Biochemist: The target is a bacterial cAMP-binding domain, of the kind found in CRP and in the regulatory subunits of cAMP-dependent protein kinases: MKDRLKEFLTKLDTFSYSEVNAIVDATSVKHFKKGTVLLKEGQICRSCYYVLDGCIRQYQLKNGTEKTTTFFTEGQAAVLYTSYMEGTPSEYYLSCVEDAVLTCGTYEEEQKLHDQFPKLKYLVNTLMTQDFIVLQKRLSSMINQTPEERYLNILNSQPELLQKVPLHHLAGYIGVTPESFSRIRKRLTDKLNIEAI

The starting design is an 86-residue minibinder: MRRFLRRLIRRARRLIRRAKANGKNGPEAIVEVLEEVLSDDGPPPPSFDPSDDLGAFFMVLEAFEAALENGGDLDALLEALDRLAR

Co-folded model of the target and the binder:
């Protein structure tokens, strides 16, 4: 489990070997099976989960139907910030779309870890800024983009979702049927192959 | 963080009132308010204790997300911001 965190920190080449080992020793890392529900609507989000491997889905139940609002992949934090920081009930579910390796930390544990390792705090702030930009773009796209444009956003910004996430969740995420999703993918794949020539 | 969060909420409330006065309401108006809230202040510069400031931005974004998911109008956004302000 902690080998994934060690690999992640080593790849960044900003930490010495001793710093990597110290951070890894101080950090809780867990494996979760596909389908594990990390957080239910109405529960307080007590942990921030950084994704070292796998994919987490954020969703709501509306009239008994799941509506996916976002996905989290490697290097992203799966957390409901208002619930996590204010101790209020979550309005969303978080679950594993595939097996996942996550760091796990309460707000207090994360603050202590950041106080102990300033370089880690800087990294986390950089990653949070990237996550903020992704979320902002997603919210802006909800009303201004066609399903094809939303598919292109996945391809350009989070292409790993196409490999990690079952087709029916992806289709629901961009607001189409699975059949329409397949047609969009085929159409755009044909365009990209032509342009690559 | 609470001071910065309150500033973001107050600004969002002013922008909502202007949008309503101009006859705007609905998901487009919500996104316009979001873009204006972010354009004047933007994300804060990174610092060694910026989790409070970034957290405030994320909590405000979550309120906008809730509004878009739960009615898609400026009254839904005001309700989400009111819950956040408590």
């Amino acid at each position: 489990m902690k080998d994934r965190l060690k690999e992640f920190l080593t790849k960044l080449d900003t930490f010495s070997y001793s710093e990597v080992n110290a951070i890894v020793d101080a950090t809780s890392v867990k494996h979760f099976k596909k389908g594990t529900v990390l957080l239910k609507e109405g529960q307080i989000c007590r942990s921030c989960y950084y994704v070292l491997d796998g994919c987490i889905r954020q969703y709501q139940l509306k009239n008994g139907t799941e509506k996916t609002t976002t996905f989290f992949t490697e290097g992203q934090a799966a957390v409901l910030y208002t619930s996590y920081m204010e101790g209020t009930p979550s309005e969303y579910y978080l679950s594993c779309v595939e097996d996942a390796v996550l760091t796990c930390g309460t707000y207090e544990e994360e603050q202590k870890l950041h106080d102990q390792f300033p370089k880690l705090k800087y990294l986390v702030n950089t990653l949070m800024t990237q996550d903020f930009i992704v979320l902002q773009k997603r919210l802006s796209s909800m009303i201004n983009q066609t399903p094809e444009e939303r598919y292109l956003n996945i391809l350009n910004s989070q292409p790993e979702l196409l490999q990690k996430v079952p087709l029916h969740h992806l289709a629901g995420y961009i607001g189409v049927t699975p059949e329409s999703f397949s047609r969009i993918r085929k159409r755009l794949t044909d365009k990209l192959n032509i342009e690559a020539i | 963080m609470r001071r910065f969060l309150r500033r973001l909420i107050r600004r969002a409330r002013r922008l909502i009132r202007r949008a309503k006065a101009n006859g705007k309401n609905g998901p487009e108006a919500i996104v316009e308010v979001l873009e204006e809230v972010l354009s004047d202040d933007g994300p804060p510069p990174p610092s060694f204790d910026p989790s409070d400031d970034l957290g405030a931005f994320f909590m405000v974004l979550e309120a906008f997300e809730a509004a878009l998911e739960n009615g898609g109008d400026l009254d839904a956004l005001l309700e989400a911001l009111d819950r956040l302000a408590r």

Where do they meet?

Structural biologist: Mostly along a target helix bearing Met128, Phe132, Leu135 and Leu139, which faces the binder's second and third helices. The third also reaches the target's Leu80 to Glu86 stretch and nearby strands. Every structure and binding effect here is a computational prediction, not a measurement. Each mutation is made on the template, the best design so far, and compared with it.

Biochemist: In the first round, binder Glu62 on helix 3 touches target Leu80 and Tyr81, and hydrogen-bonds to Thr82 and the backbone of Tyr81 and Thr82. Is Glu62→Gln a predicted help, a hindrance, or neither?

Structural biologist: A major hindrance, so Glu62 stays. The complex can no longer be modelled with confidence. A charged carboxylate probably accepts those hydrogen bonds much better than a neutral amide.

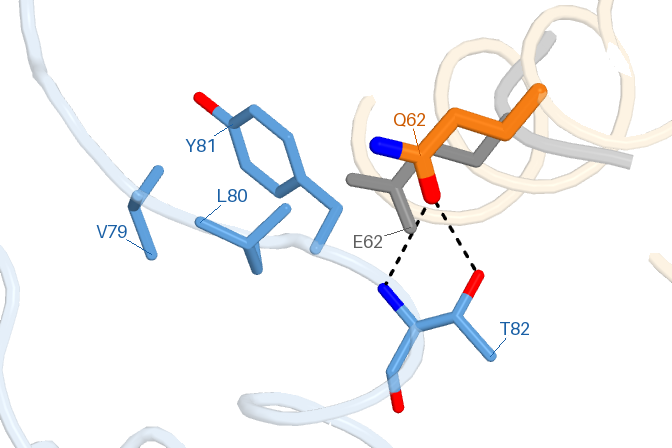
Binder Glu62→Gln beside target Val79, Leu80, Tyr81 and Thr82, with the old side chain gray, the new one orange and target residues blue. Here and below, any dashes link polar atoms that lie close in one sampled model; the text goes by what most predictions agree on, which may be fewer bonds.

Biochemist: Pro50, in a binder loop, rests against target Lys121 and Asn125. If I introduce Pro50→Ile, does predicted binding go down?

Structural biologist: No, it holds steady, and Pro50 stays. Isoleucine keeps only the Asn125 contact, and binder Glu69 loses its salt bridge to target Lys62. Neither loss seems to matter much.

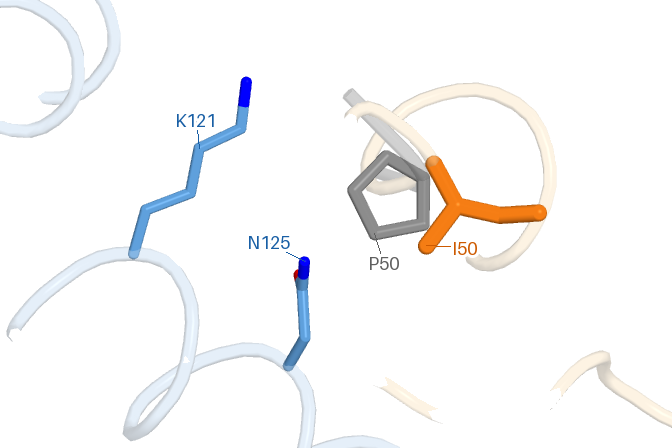
Binder Pro50→Ile with target Lys121 and Asn125.

Biochemist: Binder Glu65, on helix 3, forms a salt bridge with target Arg138 and touches Leu139. Is Glu65→Gln expected to gain affinity?

Structural biologist: Yes, predicted affinity improves, making this the template. Glutamine keeps Leu139 but gives up the salt bridge. Among other shifts, binder Leu61 gains target Gln136 and binder Glu69 gains target Thr69 and Tyr92, while a few contacts elsewhere disappear. Perhaps a neutral amide is easier to bury beside Leu139, and the salt bridge never repays the cost of stripping water from a charge.

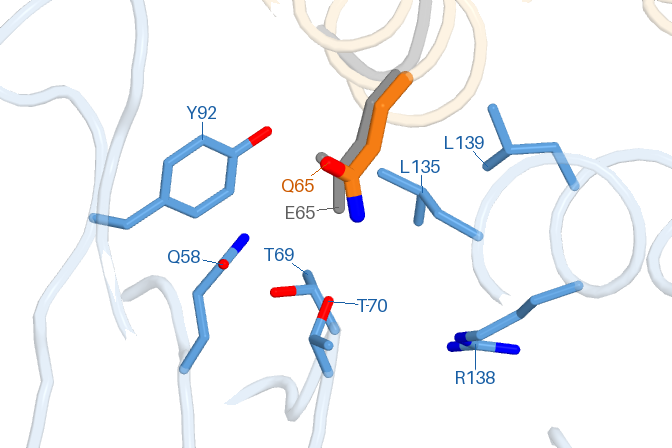
Binder Glu65→Gln with target Gln58, Thr70, Arg138 and Leu139.

Biochemist: Binder Glu69, at the end of helix 3, now touches target Thr69 and hydrogen-bonds to Tyr92 and, through backbone, to Lys62. Tighter or looser predicted binding after Glu69→Phe?

Structural biologist: Tighter, and Phe69 joins the template. The hydrogen bonds go, but the ring lies against target Thr69 and Met142, while binder Met1 and Leu34 regain target Met85 and Leu139, respectively. The ring probably fits this patch better than glutamate does.

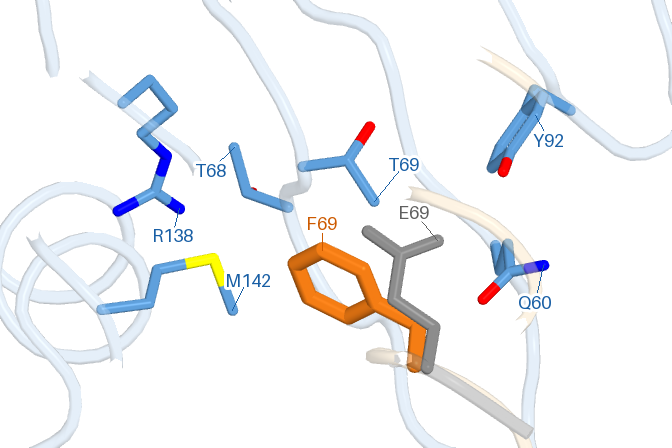
Binder Glu69→Phe with target Thr69, Tyr92 and Met142.

Biochemist: With that ring against target Thr69 and Met142, what is the computed verdict on Phe69→Tyr: help, hindrance or neither?

Structural biologist: Neither, really, so Phe69 remains. Tyrosine keeps both contacts and adds a hydrogen bond to target Arg138. That bond may merely replace one the hydroxyl would make with water.

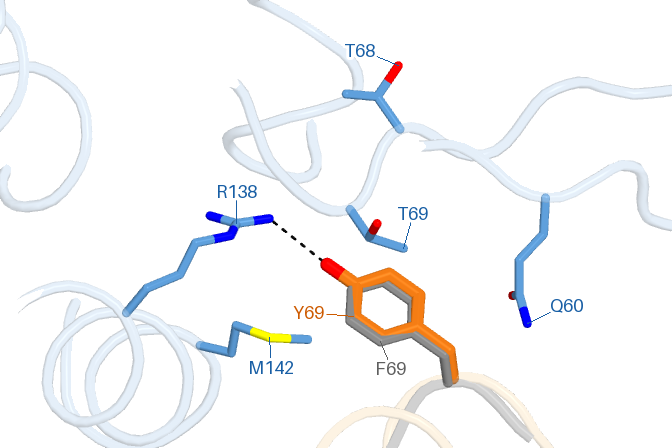
Binder Phe69→Tyr with target Thr69, Arg138 and Met142.

Biochemist: Binder Leu61, on helix 3, nestles among target Phe132, Leu135, Gln136 and Leu139. Does modelled binding drop with Leu61→Ile?

Structural biologist: No, it stays level, and we keep leucine. Isoleucine meets the same residues, and binder Leu84 picks up target Thr82. This largely hydrophobic surface seems to accept either branching pattern.

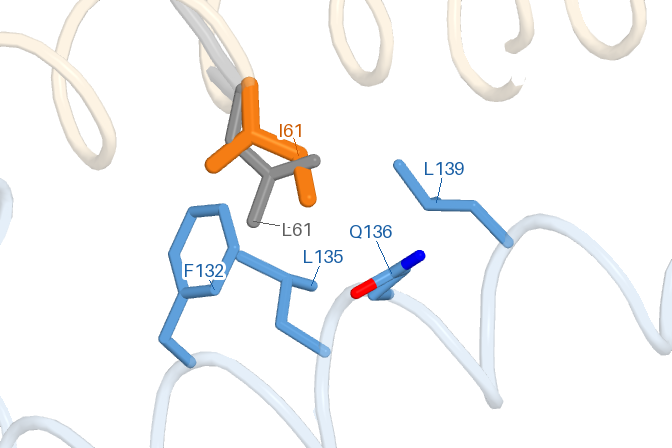
Binder Leu61→Ile with target Phe132, Leu135, Gln136 and Leu139.

Biochemist: Binder Leu34 reaches target Leu139 from helix 2. Does Leu34→Val raise the predicted affinity?

Structural biologist: No, it reduces it, so Leu34 stays. Valine makes no lasting contact with the target. It is probably too short to span the gap, and it is also less favorable in a helix.

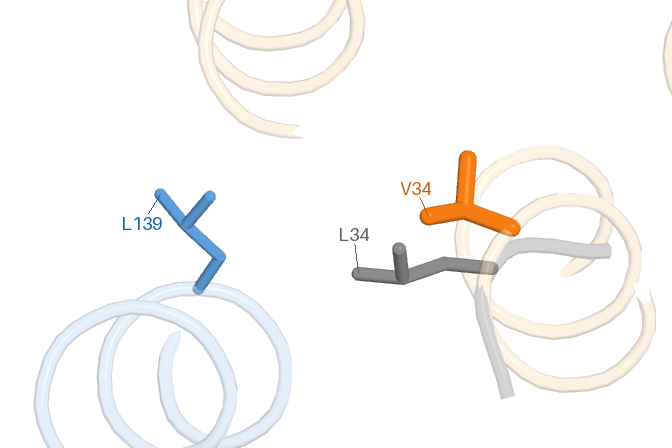
Binder Leu34→Val with target Leu139.

Biochemist: Back to binder Phe69, against target Thr69 and Met142. Is the model tighter or looser after Phe69→Asp?

Structural biologist: About the same, so the template stands. Aspartate touches target Thr69 and Tyr92 and hydrogen-bonds to the latter, while binder Leu68 loses target Ile143. That polar attachment may compensate for losing Met142, so a ring isn't essential. Glutamate makes similar contacts, though, and they don't explain why only aspartate matches phenylalanine.

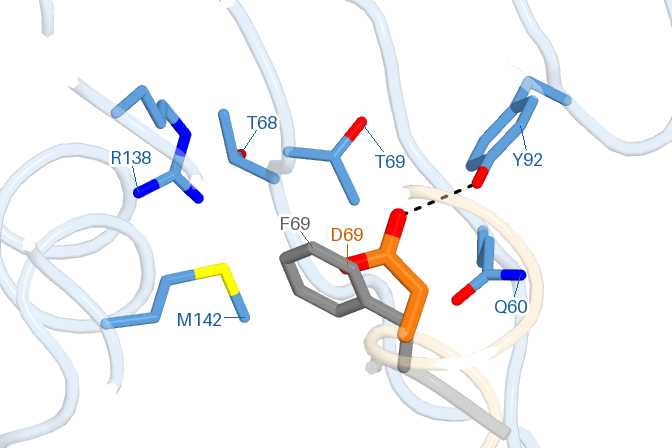
Binder Phe69→Asp with target Thr69, Tyr92 and Met142.

Biochemist: And Phe69→Val, replacing the same ring on target Thr69 and Met142: a predicted help or hindrance, or neither?

Structural biologist: A hindrance, and Phe69 stays. Valine only grazes target Gln60, Lys67 and Thr69. It apparently offers neither the reach of a ring nor the hydrogen bonding of aspartate.

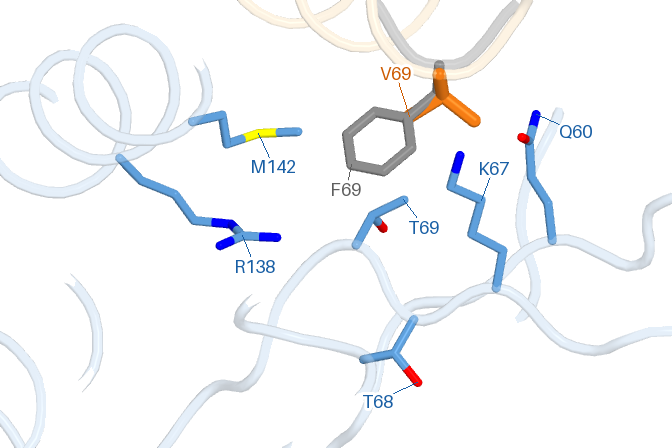
Binder Phe69→Val with target Gln60, Lys67, Thr69 and Met142.

Biochemist: Binder Ala66, on helix 3, just brushes target Glu91 and Tyr92. If I introduce Ala66→Phe, does computed binding go down?

Structural biologist: No, it goes up, and this becomes the template. The ring settles against target Glu91, and binder Asn70 gains a hydrogen bond to target Gln60. Phenylalanine probably fills space that alanine leaves empty; even a glutamate has methylene groups to lean on.

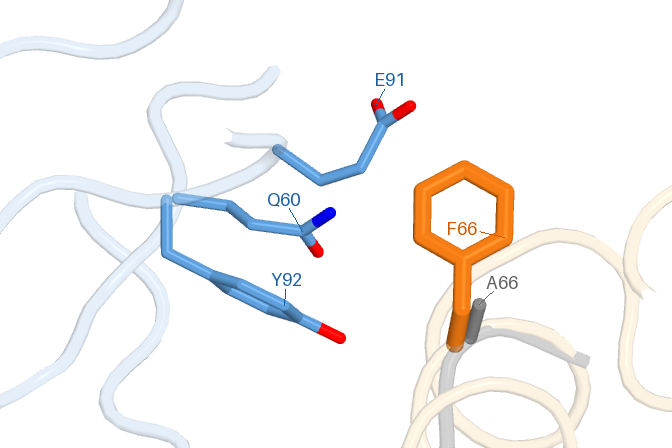
Binder Ala66→Phe with target Gln60, Glu91 and Tyr92.

Biochemist: Binder Met59, on helix 3, lies against target Thr82 and Glu86. Is Met59→Lys predicted to improve affinity?

Structural biologist: No, it lowers it, so we keep methionine. Lysine retains both contacts and adds target Met85 and a salt bridge to Glu86, although binder Phe48 loses target Tyr122. Confining a charge here may cost more than the salt bridge returns.

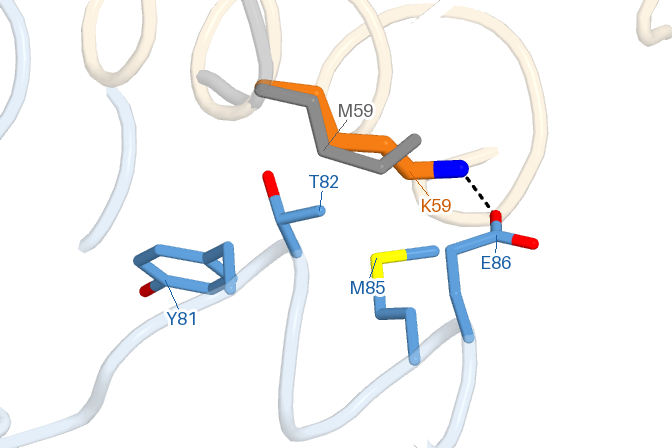
Binder Met59→Lys with target Thr82, Met85 and Glu86.

Biochemist: Binder Gly55, early in helix 3, hardly reaches target Met85 and Met128. Tighter or looser in the prediction after Gly55→Lys?

Structural biologist: Neither, really, and Gly55 remains. Lysine runs along target Tyr81, Met85 and Met128 and forms a salt bridge with Glu110. Binder Phe58 also gains target Leu135, and binder Met59 gains Met85. The added contacts don't explain the flat result.

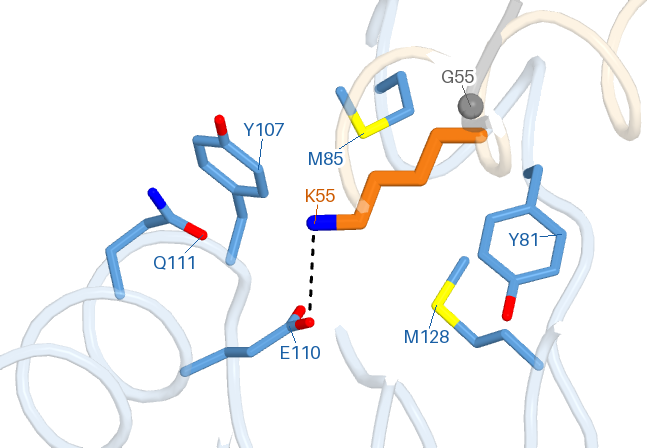
Binder Gly55→Lys with target Tyr81, Met85, Glu110 and Met128.

Biochemist: Pro43, in a binder loop, touches target Phe132. Would Pro43→Val be expected to help, hinder or do neither?

Structural biologist: Neither, so proline stays. Valine has no consistent contact with the target, which suggests that the proline's contact contributes little.

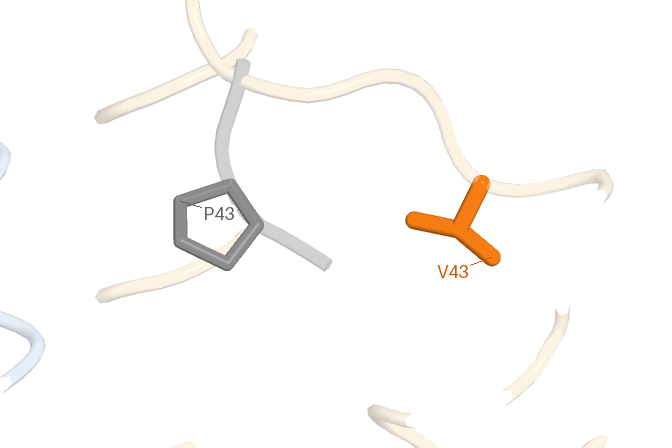
Binder Pro43→Val, with the old binder laid onto the new pose and no target residue close enough to draw.

Biochemist: If Pro43→Ile replaces that same proline on target Phe132, does predicted binding fall?

Structural biologist: No, it holds, and the template is unchanged. Isoleucine only skims target Gln136. Both replacements give up Phe132 without a clear penalty, so this position looks peripheral.

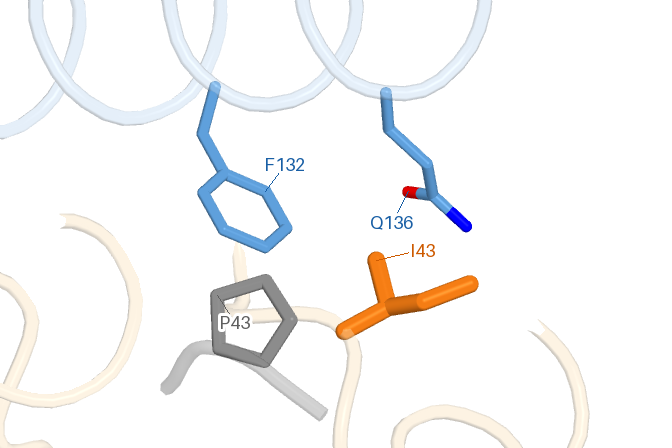
Binder Pro43→Ile with target Phe132 and Gln136.

Biochemist: Binder Phe57 meets target Phe132 from helix 3. Is Phe57→Trp a gain in computed affinity?

Structural biologist: No, it is essentially unchanged, and Phe57 stays. Tryptophan also sits against Phe132 and finds no new partner, so the smaller ring seems sufficient.

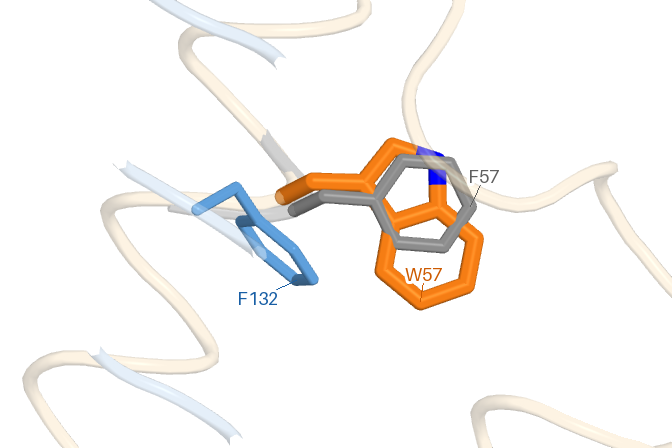
Binder Phe57→Trp with target Phe132.

Biochemist: Binder Pro27, at the start of helix 2, rests on target Ile143. Tighter or looser modelled binding after Pro27→Arg?

Structural biologist: Much the same, so we keep proline. Arginine still touches Ile143, presumably through its hydrocarbon stem, and gains no salt bridge to the target.

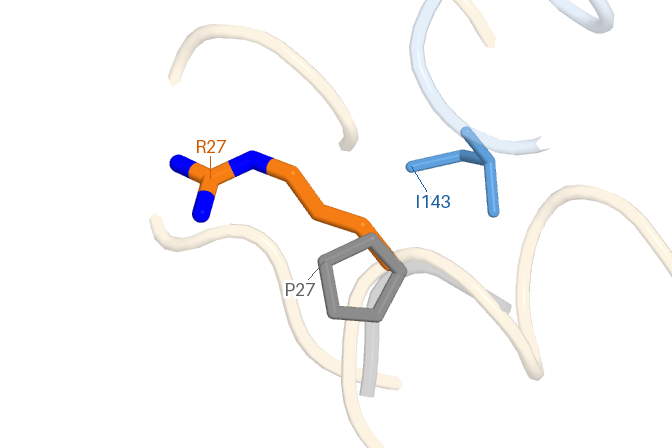
Binder Pro27→Arg with target Ile143.

Biochemist: Phe48, in a binder loop, lies against target Pro118, Lys119 and Tyr122. What is the predicted verdict on Phe48→Trp?

Structural biologist: Neither help nor hindrance, and Phe48 remains. Tryptophan keeps no stable hold on the target, so this part of the loop probably bears little of the load.

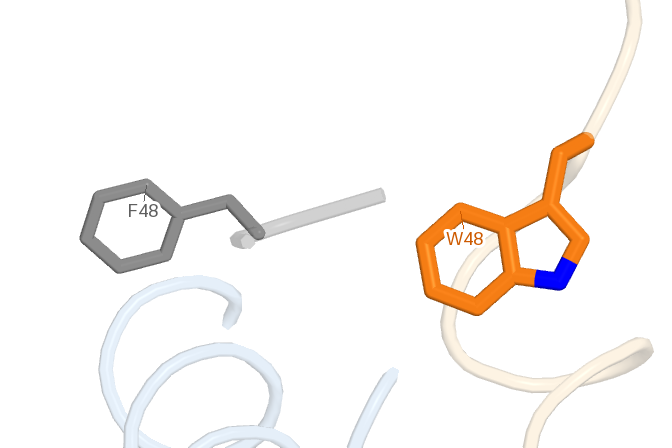
Binder Phe48→Trp, with the old binder laid onto the new pose and no target residue close enough to draw.

Biochemist: Returning to binder Met59, against target Thr82 and Glu86: does Met59→His bring predicted binding down?

Structural biologist: Yes, it drops sharply, and Met59 stays. Histidine keeps both contacts, adds target Tyr81 and hydrogen-bonds to Thr82, but binder Glu62 loses target Leu80. The rigid ring may disturb that neighboring glutamate. Taken with lysine, this suggests the spot prefers a flexible, nonpolar side chain.

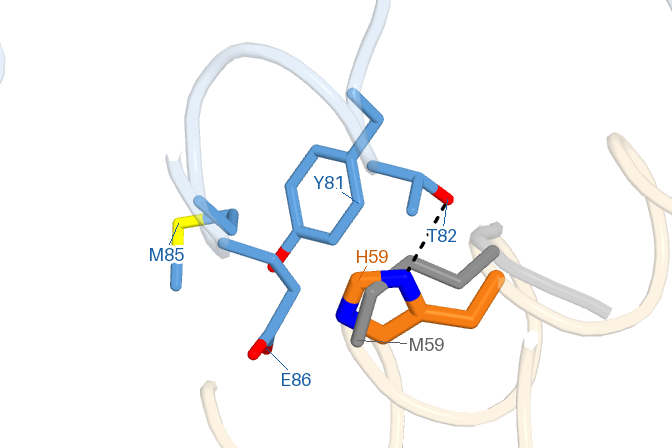
Binder Met59→His with target Tyr81, Thr82, Met85 and Glu86.

Biochemist: Which design comes out best overall?

Structural biologist: The one carrying Glu65→Gln + Ala66→Phe + Glu69→Phe. It is predicted to bind far better than the start, with a confidently modelled interface: MRRFLRRLIRRARRLIRRAKANGKNGPEAIVEVLEEVLSDDGPPPPSFDPSDDLGAFFMVLEAFQFALFNGGDLDALLEALDRLAR

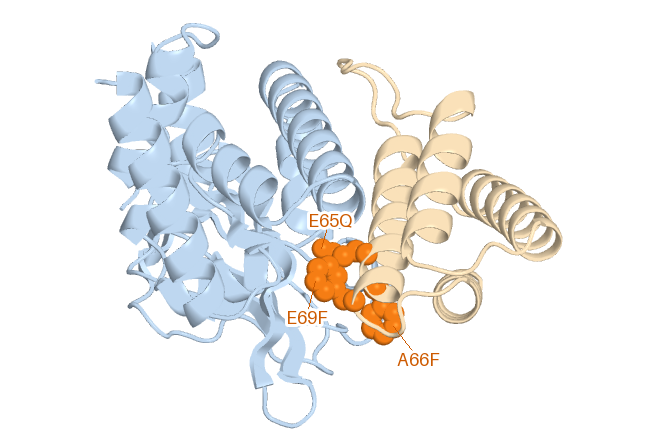
The whole final complex, with the target pale blue, the binder pale orange and side chains that differ from the start as orange spheres.

Biochemist: So what does this target want from a binder?

Structural biologist: The predictions favor a hydrophobic face against target Met128, Phe132, Leu135 and Leu139. Binder Leu54, Phe57, Phe58, Leu61 and Leu34 supply it, though Leu54 and Phe58 are untested. Tryptophan is tolerated at 57 and isoleucine at 61, but 34 seems to need leucine's reach. Beside that face, they favor glutamate at binder position 62, bonded to the target's Tyr81 and Thr82 backbone, and methionine at 59.

Toward the end of helix 3, they favor glutamine at 65, which in the final model hydrogen-bonds to target Gln58 and Thr70, and phenylalanine at 66 against target Glu91. Position 69 does well with an aromatic ring on target Thr69 and Met142, or aspartate bonded to Tyr92. Binder positions 27, 43, 48, 50 and 55 are indifferent to the mutations tried.

The predictions argue against glutamine at 62, lysine or histidine at 59, and valine at 34 or 69. They also caution against treating an extra salt bridge or hydrogen bond as a gain in itself.